# Mutating a minibinder against a bacterial GCN5 N-acetyltransferase

The target was a bacterial N-acetyltransferase of the GCN5 family, whose members typically transfer acetyl groups from acetyl-CoA to amines. Its site comprised an available β-strand edge, a neighbouring face of the sheet, and the helices and loops alongside.

Target sequence: MRGEPGTILGFIKMGPVDFDLPPDQPTDDAVELHQLYVAEAAKGTGVAAALMDWGIAWARARASILYLSVFVDNDRAQAFYRRYGFVDVGRNAFRVGNHIDEDRFFRLDL

Starting binder, 89 residues: MLFYIERKNGKIEMKELEPEYEKGFIVKLLIEEIIKSLDIKDSEKALKKAYKFLKKIAIKEYGLSEEEAEELKKEAEKKLKEEIKKLKQ

Computed backbone of the complex, before any changes:
């Protein structure tokens, strides 16, 4: 049953690894951060950190490695992930319509 | 598994979302963010950028099919028209 909706400040989605990693990256004991979203009005309020803390705790209970993929042009997100200790482990190319987009695979050892 | 933060009646709550509602939840949020980012003076250019961004995220990050991403675009266009009508009142 749905009640009256509140204002969504952000969300995080976690799950199994669902992309092709470089051959030297293990997947057996790994999970993936699929999305981390913070509403524009909630940026700079600690919401991103709270969601990431929950995601890391979720991941640590289930795996030894947490992966994510981030657009090469998204400097702010990359800086945020690097503050948590993620490191760049390779290139990911992804097609969207007629364009090839490029991401970087980031990895955090838990 | 999706975990979210909301403000309701001045209170911050952290909640898990059941998997069957994830796609609808994400689609709604993306549409709302696109509408908020639009500048009326630049609406055609902003819509074009927002469409590319929306489809990119929907397919890449949320696993939607091309057909599902196109439906998301149509919903965003519908909401944009509604917001423009509000601004003219």
């Amino acid at each position: 049953m749905r009640g009256e909706p509140g204002t969504i400040l952000g969300f995080i989605k976690m799950g199994p690894v669902d992309f092709d990693l470089p051959p030297d990256q293990p997947t057996d004991d790994a999970v993936e951060l699929h999305q981390l979203y913070v509403a524009e009005a909630a940026k700079g309020t600690g919401v991103a950190a709270a969601l990431m803390d929950w995601g890391i705790a979720w991941a640590r209970a289930r795996a030894s490695i947490l992966y994510l993929s981030v657009f090469v042009d998204n400097d702010r997100a990359q800086a945020f992930y690097r503050r948590y200790g993620f490191v760049d482990v390779g290139r990911n190319a992804f097609r969207v319509g007629n364009h090839i987009d490029e991401d970087r695979f980031f990895r955090l050892d838990l | 598994m999706l975990f979210y933060i909301e403000r309701k009646n001045g209170k911050i709550e952290m909640k898990e979302l059941e998997p069957e509602y994830e796609k609808g939840f994400i689609v709604k949020l993306l549409i709302e963010e696109i509408i908020k980012s639009l500048d009326i003076k630049d609406s055609e250019k902003a819509l074009k950028k927002a469409y590319k961004f929306l489809k990119k995220i929907a397919i890449k990050e949320y696993g939607l099919s091309e057909e599902e991403a196109e439906e998301l675009k149509k919903e965003a266009e519908k909401k944009l028209k509604e917001e423009i009508k509000k601004l003219k009142q």

All structures and outcomes described here came from prediction, and none from experiment.

In the starting complex, the binder's first strand paired with the target's edge, through backbone hydrogen bonds from Met1, Phe3, Ile5 and Arg7. On one side, binder side chains met target Leu9, Leu51 and Trp54. On the other, the binder's first helix covered target Ile8, Phe11 and Tyr37. Each step was compared with the parent sequence, meaning the best design up to that point.

## Step 1: I26Y/Y62M/E66K

I26Y/Y62M/E66K was predicted to be advantageous and became the parent sequence. In the binder's first helix, Tyr26 kept the packing that isoleucine had made against target Phe11 and added a hydrogen bond to target Gln35. Tyrosine suits such a boundary, offering both a ring and a polar tip. Binder position 62 lost its Phe11 contact in this model, and position 66 had no steady contact before or after. The new bond was a plausible contributor, but no mutation was tested alone.

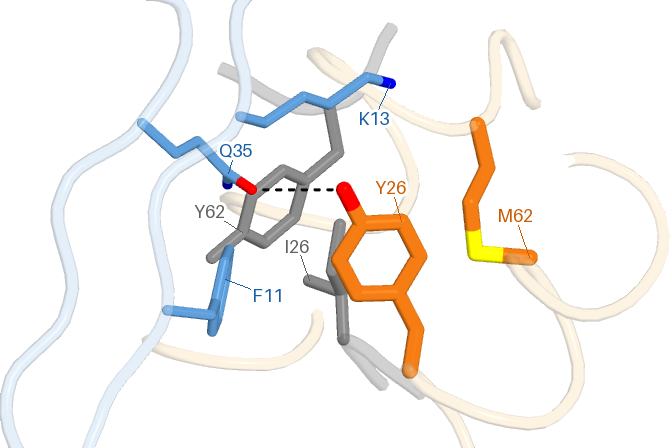
I26Y and Y62M near target Phe11, Lys13 and Gln35, with old side chains in gray, new ones in orange and target residues in blue. Here and below, any dashes link polar atoms that lie close in one sampled model; the discussion ignores those that don't recur across predictions.

## Step 2: S37R

On its own, S37R was predicted to be advantageous, and it was carried forward. Ser37, in the binder's first helix, had made no lasting contact, whereas arginine formed a salt bridge with target Glu40. Its length and positive charge probably let it use an acidic partner beyond serine's reach. Binder Glu33 also gained packing against target Ala39.

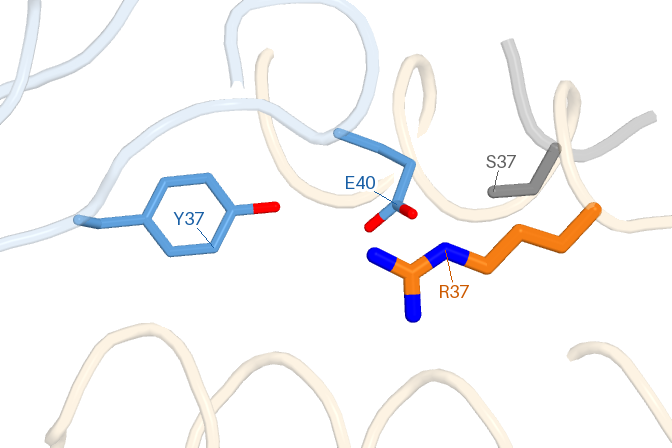
S37R beside target Tyr37 and Glu40.

## Step 3: L2V/R37V/E61V

The prediction for L2V/R37V/E61V was damaging. Binder Val2 still touched target Phe11 and Lys13, but Val37 could not keep the salt bridge. In the binder's second helix, Val61 traded contact with target Tyr37 for Lys13 and Gln35. Binder Tyr26 and Glu33 also lost their hydrogen bonds to target Gln35 and Glu40, respectively, so polar losses may have outweighed the new packing.

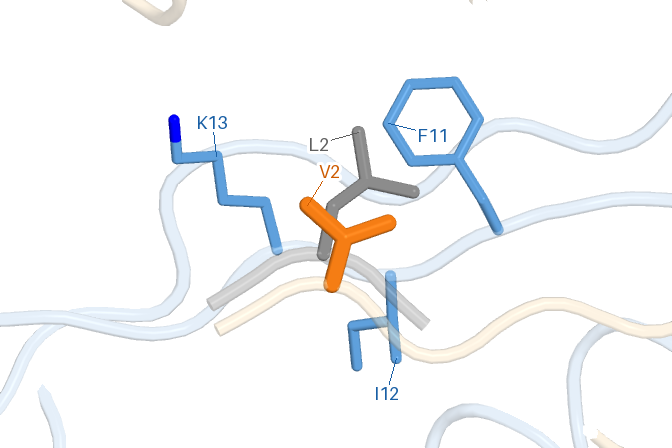
L2V with target Phe11, Ile12 and Lys13.

## Step 4: K74E

K74E was predicted to be tolerated, with no clear change, and the parent sequence stayed. Neither residue at this position in the binder's third helix held a target contact. Elsewhere, binder Arg37 lost its bridge to target Glu40, while binder Glu61 no longer sat near that same negative charge. These effects may have cancelled.

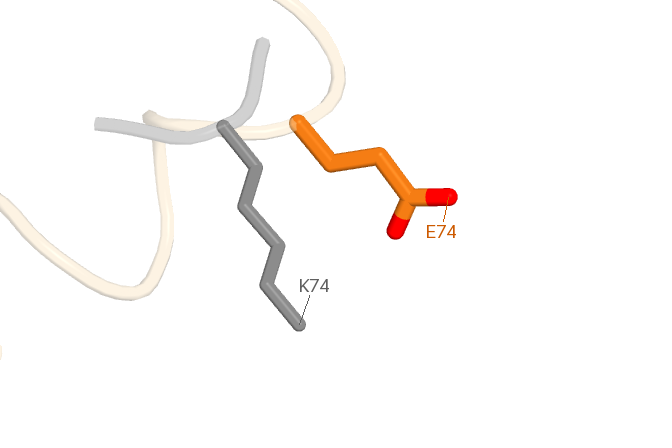
K74E, with no target residue near enough to draw.

## Step 5: L29F/K36L

Also tolerated, according to the prediction, was L29F/K36L, which was not retained. Binder Phe29 kept leucine's contacts with target Ile8, Phe11 and Tyr37 and extended to Gly10 and Ala39. Binder Leu36 lost lysine's marginal contact with target Ala41. The first helix evidently had room for a ring here, but wider coverage brought no net gain.

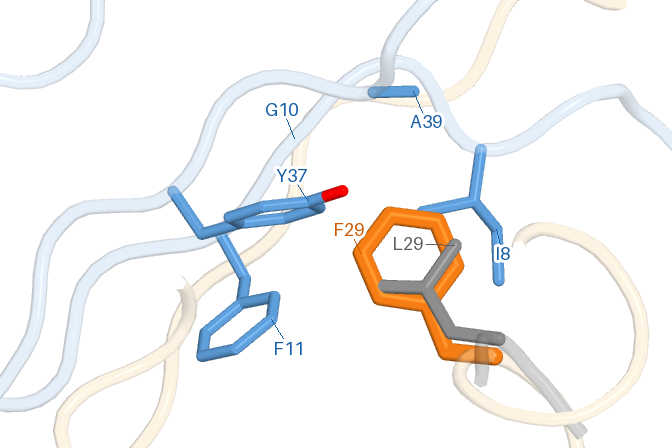
L29F among target Ile8, Gly10, Phe11, Tyr37 and Ala39.

## Step 6: Y4S/K28T

Y4S/K28T was predicted to be severely damaging, and no reliable complex emerged. Tyr4, on the binder's pairing strand, had rested against target Phe11, while binder Lys28 had only grazed target Gly6 and Ile8. Losing the aromatic ring seemed the likelier cause, although threonine's poor fit to helices could have contributed.

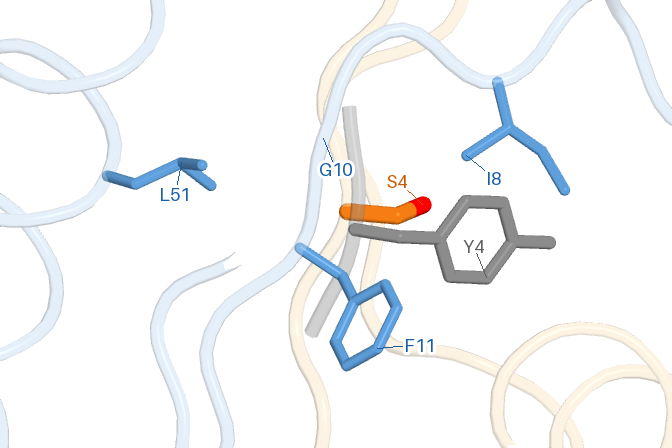
Y4S near target Ile8, Gly10, Phe11 and Leu51.

## Step 7: R37S/K66E

Restoring two starting residues with R37S/K66E was predicted to be damaging. Binder Ser37 gave up the bridge to target Glu40, and binder Glu33 lost its hold on target Ala39 and the Glu40 backbone. Position 66 remained away from the interface. The result agreed with step 2, though the accompanying charge reversal could also have mattered.

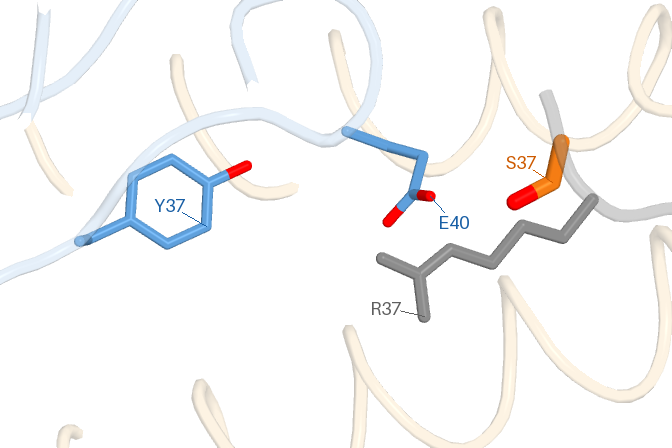
R37S beside target Tyr37 and Glu40.

## Step 8: L2V/K8R/M62H

For L2V/K8R/M62H, the predicted effect was severely damaging, leaving no trustworthy binding mode. In the parent sequence, binder Leu2 touched target Phe11 and Lys13, Lys8 lay against target Gly6, and Met62 had by then settled against target Phe11 and Tyr37. Val2 had been compatible with a defined complex in step 3, which cast suspicion on the other mutations or the combination. Histidine, more polar and rigid than methionine, may have fitted the aromatic patch poorly.

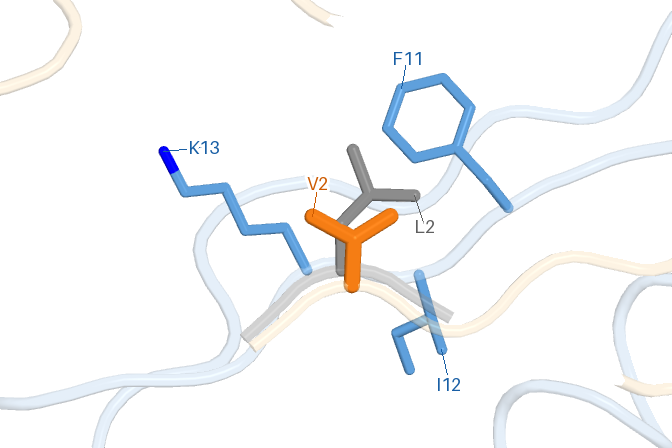
L2V next to target Phe11, Ile12 and Lys13.

## Step 9: F25G/R37S/M62Y

F25G/R37S/M62Y was predicted to be heavily damaging, and the binder could not be placed with confidence. Binder Phe25 had covered target Ile8 and Phe11; glycine removed that cover and tends to destabilize helices. The other mutations removed the partner of target Glu40 and replaced the methionine against target Phe11 and Tyr37. Both restored starting residues, making Gly25 the leading suspect.

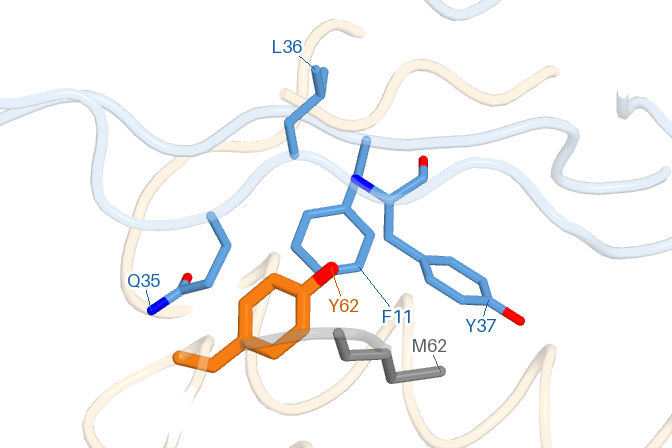
M62Y, with the variant laid onto the earlier design's pose, near target Phe11, Gln35, Leu36 and Tyr37.

## Step 10: R7E/L29G

With R7E/L29G, predicted to be severely damaging, no convincing arrangement was found. Binder Arg7 had paired with the backbone of target Thr7 and leaned on Leu9. Glutamate could in principle keep the backbone bond, but with a shorter side chain of opposite charge. Binder Gly29 offered nothing to replace leucine against target Ile8, Phe11 and Tyr37. Either change could have been responsible.

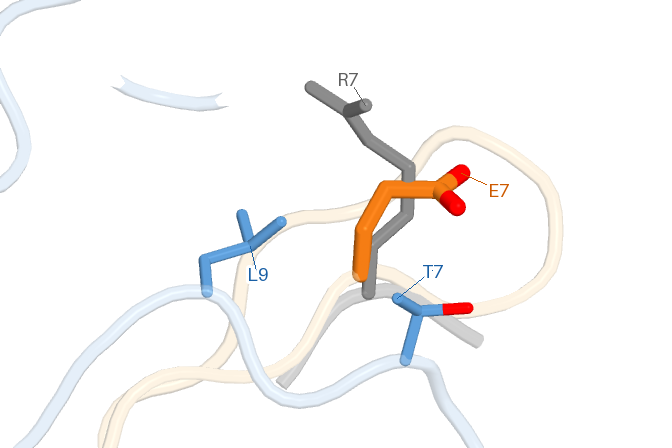
R7E alongside target Thr7 and Leu9.

## Step 11: I5T/L29N/K36M

The combination I5T/L29N/K36M was predicted to be severely damaging and gave no dependable pose. Binder Ile5 had bonded to the target backbone at Leu9 and Gly10 while packing against Leu9 and Leu51. Thr5 and Asn29 put polar groups against nonpolar surfaces on both sides of the target's sheet, probably at a cost in desolvation. Binder position 36 had been only peripheral.

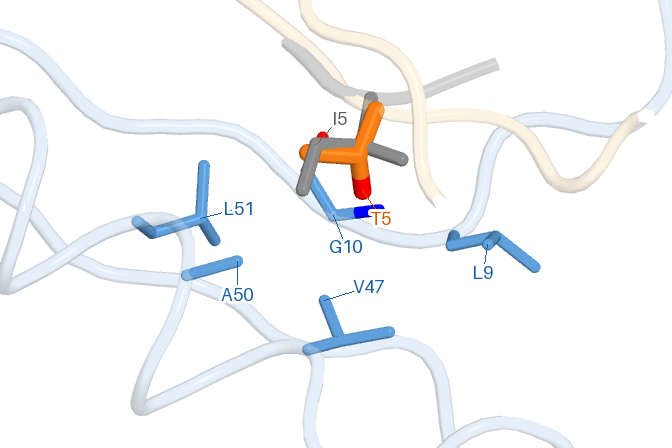
I5T near target Leu9, Gly10, Val47, Ala50 and Leu51.

## Step 12: E61V/G63D

E61V/G63D was predicted to be damaging. Binder Val61 removed a like-charge approach to target Glu40 but also lost the packing against target Tyr37. In the following binder loop, Gly63 had skimmed target His34 and Gln35, whereas aspartate made no stable contact. Binder Met14 left target Leu51 and Trp54 as Phe3 and Ile5 gained contacts, suggesting a shifted pose, perhaps because the loop needed glycine's flexibility.

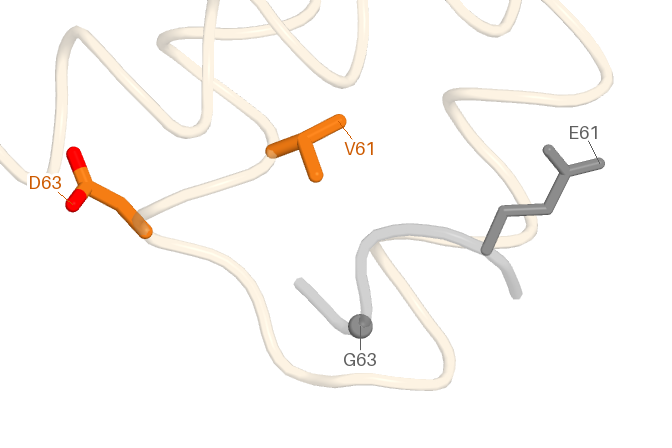
E61V and G63D, with the old binder laid onto the new pose and no target residue near enough to draw.

## Step 13: L2V/K60L/E61Q

A damaging outcome was predicted for L2V/K60L/E61Q. Binder Val2 retained leucine's partners, and Gln61 stayed against target Tyr37 without the charge conflict. Binder Leu60 lost a faint contact with target Phe71. These modest local changes did not explain the result well, but, as in step 3, the hydrogen bonds from binder Tyr26 to target Gln35 and from binder Glu33 to target Glu40 disappeared.

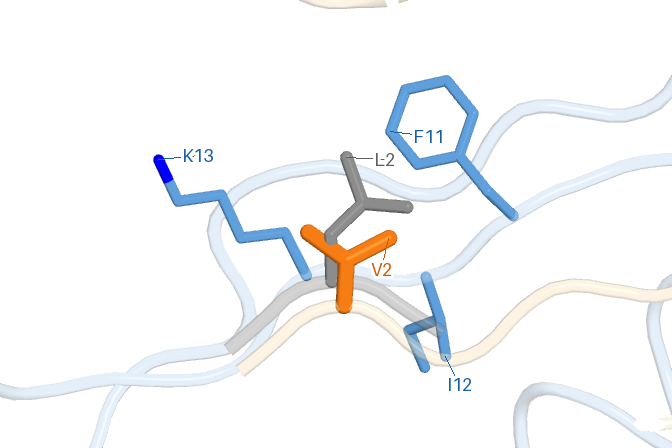
L2V against target Phe11, Ile12 and Lys13.

## Step 14: E33D/K74E

E33D/K74E was predicted to be advantageous and became the parent sequence. Binder Asp33 preserved the hydrogen bonds to target Tyr37 and the Glu40 backbone and added packing against Glu40. Binder Lys36 also packed against target Glu40 and Ala41, so the shorter acid may have let the helix sit closer. Glu74 remained out of contact and had been neutral alone, which pointed toward Asp33, although that mutation was never isolated.

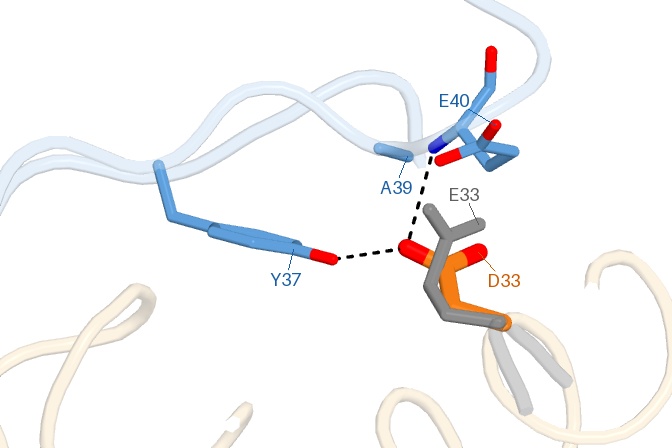
E33D with target Tyr37, Ala39 and Glu40.

## Step 15: E6P

The single mutation E6P was predicted to be severely damaging, with no credible complex remaining. Binder Glu6 had merely packed against target Gly6, but it lay between Ile5 and Arg7, both bonded to the target's backbone. Proline lacks an amide hydrogen and restricts backbone angles, so it probably distorted the pairing strand.

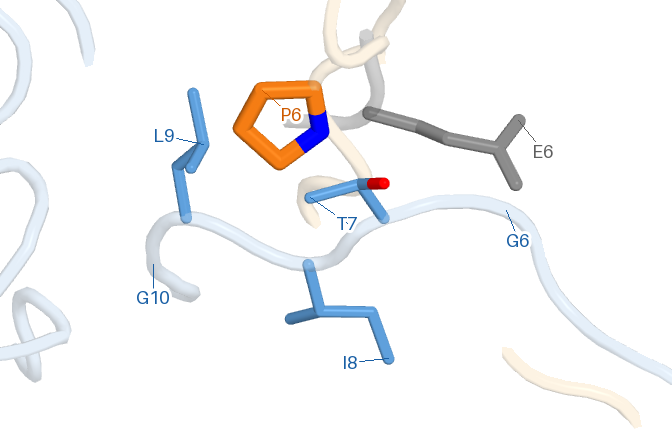
E6P beside the target strand region from Gly6 to Gly10.

## Step 16: L29T/D33E

L29T/D33E was predicted to be tolerated, making no clear difference, and was not kept. Binder Thr29 touched target Tyr37 but lost Ile8 and Phe11, while Glu33 kept aspartate's partners. Binder Lys28 gained a hydrogen bond to the backbone of target Gly6, and Lys36 lost its packing against target Glu40 and Ala41. Gains and losses apparently balanced.

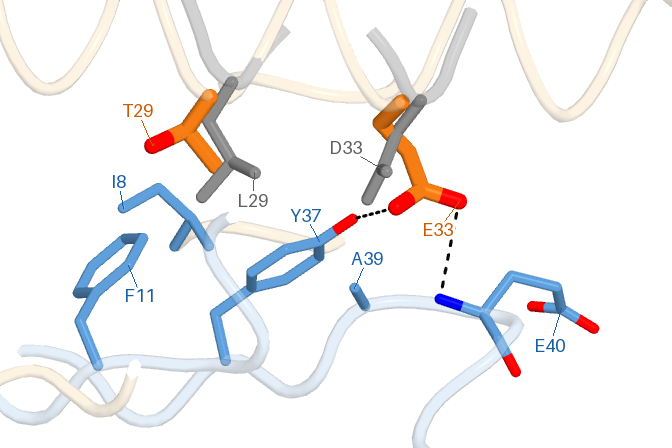
D33E and L29T near target Ile8, Phe11, Tyr37, Ala39 and Glu40.

## Step 17: Y26D/L29W

The prediction marked Y26D/L29W as severely damaging and yielded no well-defined complex. Binder Asp26 replaced the ring that had packed against target Phe11 and bonded to Gln35 with a short, charged group. Binder Trp29 may also have crowded target Ile8, Phe11 and Tyr37, even though the smaller phenylalanine had fitted. The two effects could not be separated.

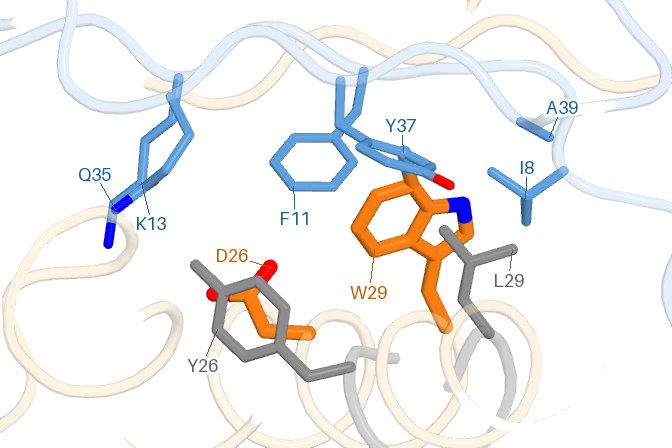
L29W and Y26D among target Ile8, Phe11, Gln35 and Tyr37.

## Step 18: L29T/L38I

L29T/L38I was predicted to be advantageous and was adopted. This time binder Thr29 touched target Ile8, Phe11 and Tyr37. Binder Lys28 packed against target Ile8 and bonded to the Gly6 backbone, and binder Glu32 bonded to the Ile8 backbone, while Asp33 lost packing and its bond to target Glu40. The smaller threonine may have drawn the helix toward the target's strand. Ile38, in a binder loop, had no steady contact, but an indirect contribution remained possible.

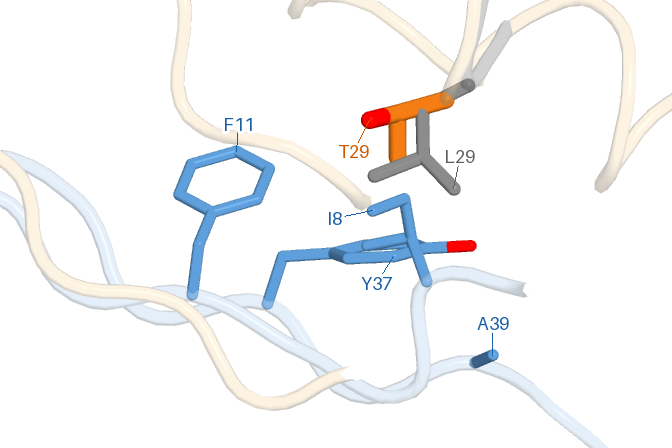
L29T with target Ile8, Phe11, Tyr37 and Ala39.

## The resulting design

The best design came from step 18 and carried I26Y/L29T/E33D/S37R/L38I/Y62M/E66K/K74E. It was predicted to be far better than the start, with a confidently modelled interface.

Final binder: MLFYIERKNGKIEMKELEPEYEKGFYVKTLIEDIIKRIDIKDSEKALKKAYKFLKKIAIKEMGLSKEEAEELKEEAEKKLKEEIKKLKQ

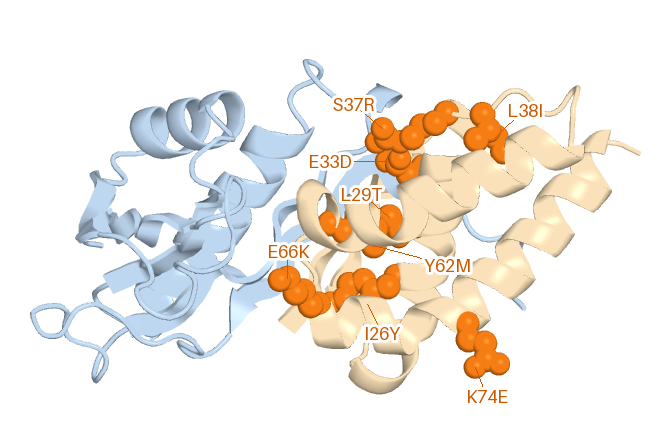
The final complex, with the target in pale blue, the binder in pale orange and side chains that differ from the start as orange spheres.

## What the target wants from a binder

The predictions favored a regular β-strand paired with the target's edge through binder positions 1, 3, 5 and 7. Nonpolar binder residues Met1, Phe3, Ile5, Ile12 and Met14 covered target Leu9, Leu51 and Trp54. On the opposite face, target Phe11 gathered binder Leu2, Tyr4, Phe25, Tyr26, Thr29 and Met62. The favored designs had aromatics at 4 and 25, a hydrogen-bonding ring at 26, and a side chain at 29 that packed against the target, where compact threonine sufficed.

Around this core, the predictions favored polar binder residues: Asp33 bonded to target Tyr37, Lys28 and Glu32 reached the target backbone, and Glu22 and Glu61 formed salt bridges with target Lys13 and Lys43. Binder Arg37 helped when introduced, although its bridge to target Glu40 was absent from the final model.

The clearest thing to avoid was proline in the pairing strand. Less certainly, because they came in combinations, the predictions disfavored stripping the binder's aromatic rings, shortening Leu2, making Ile5 polar, placing glycine, asparagine or tryptophan at 29, and replacing Glu61.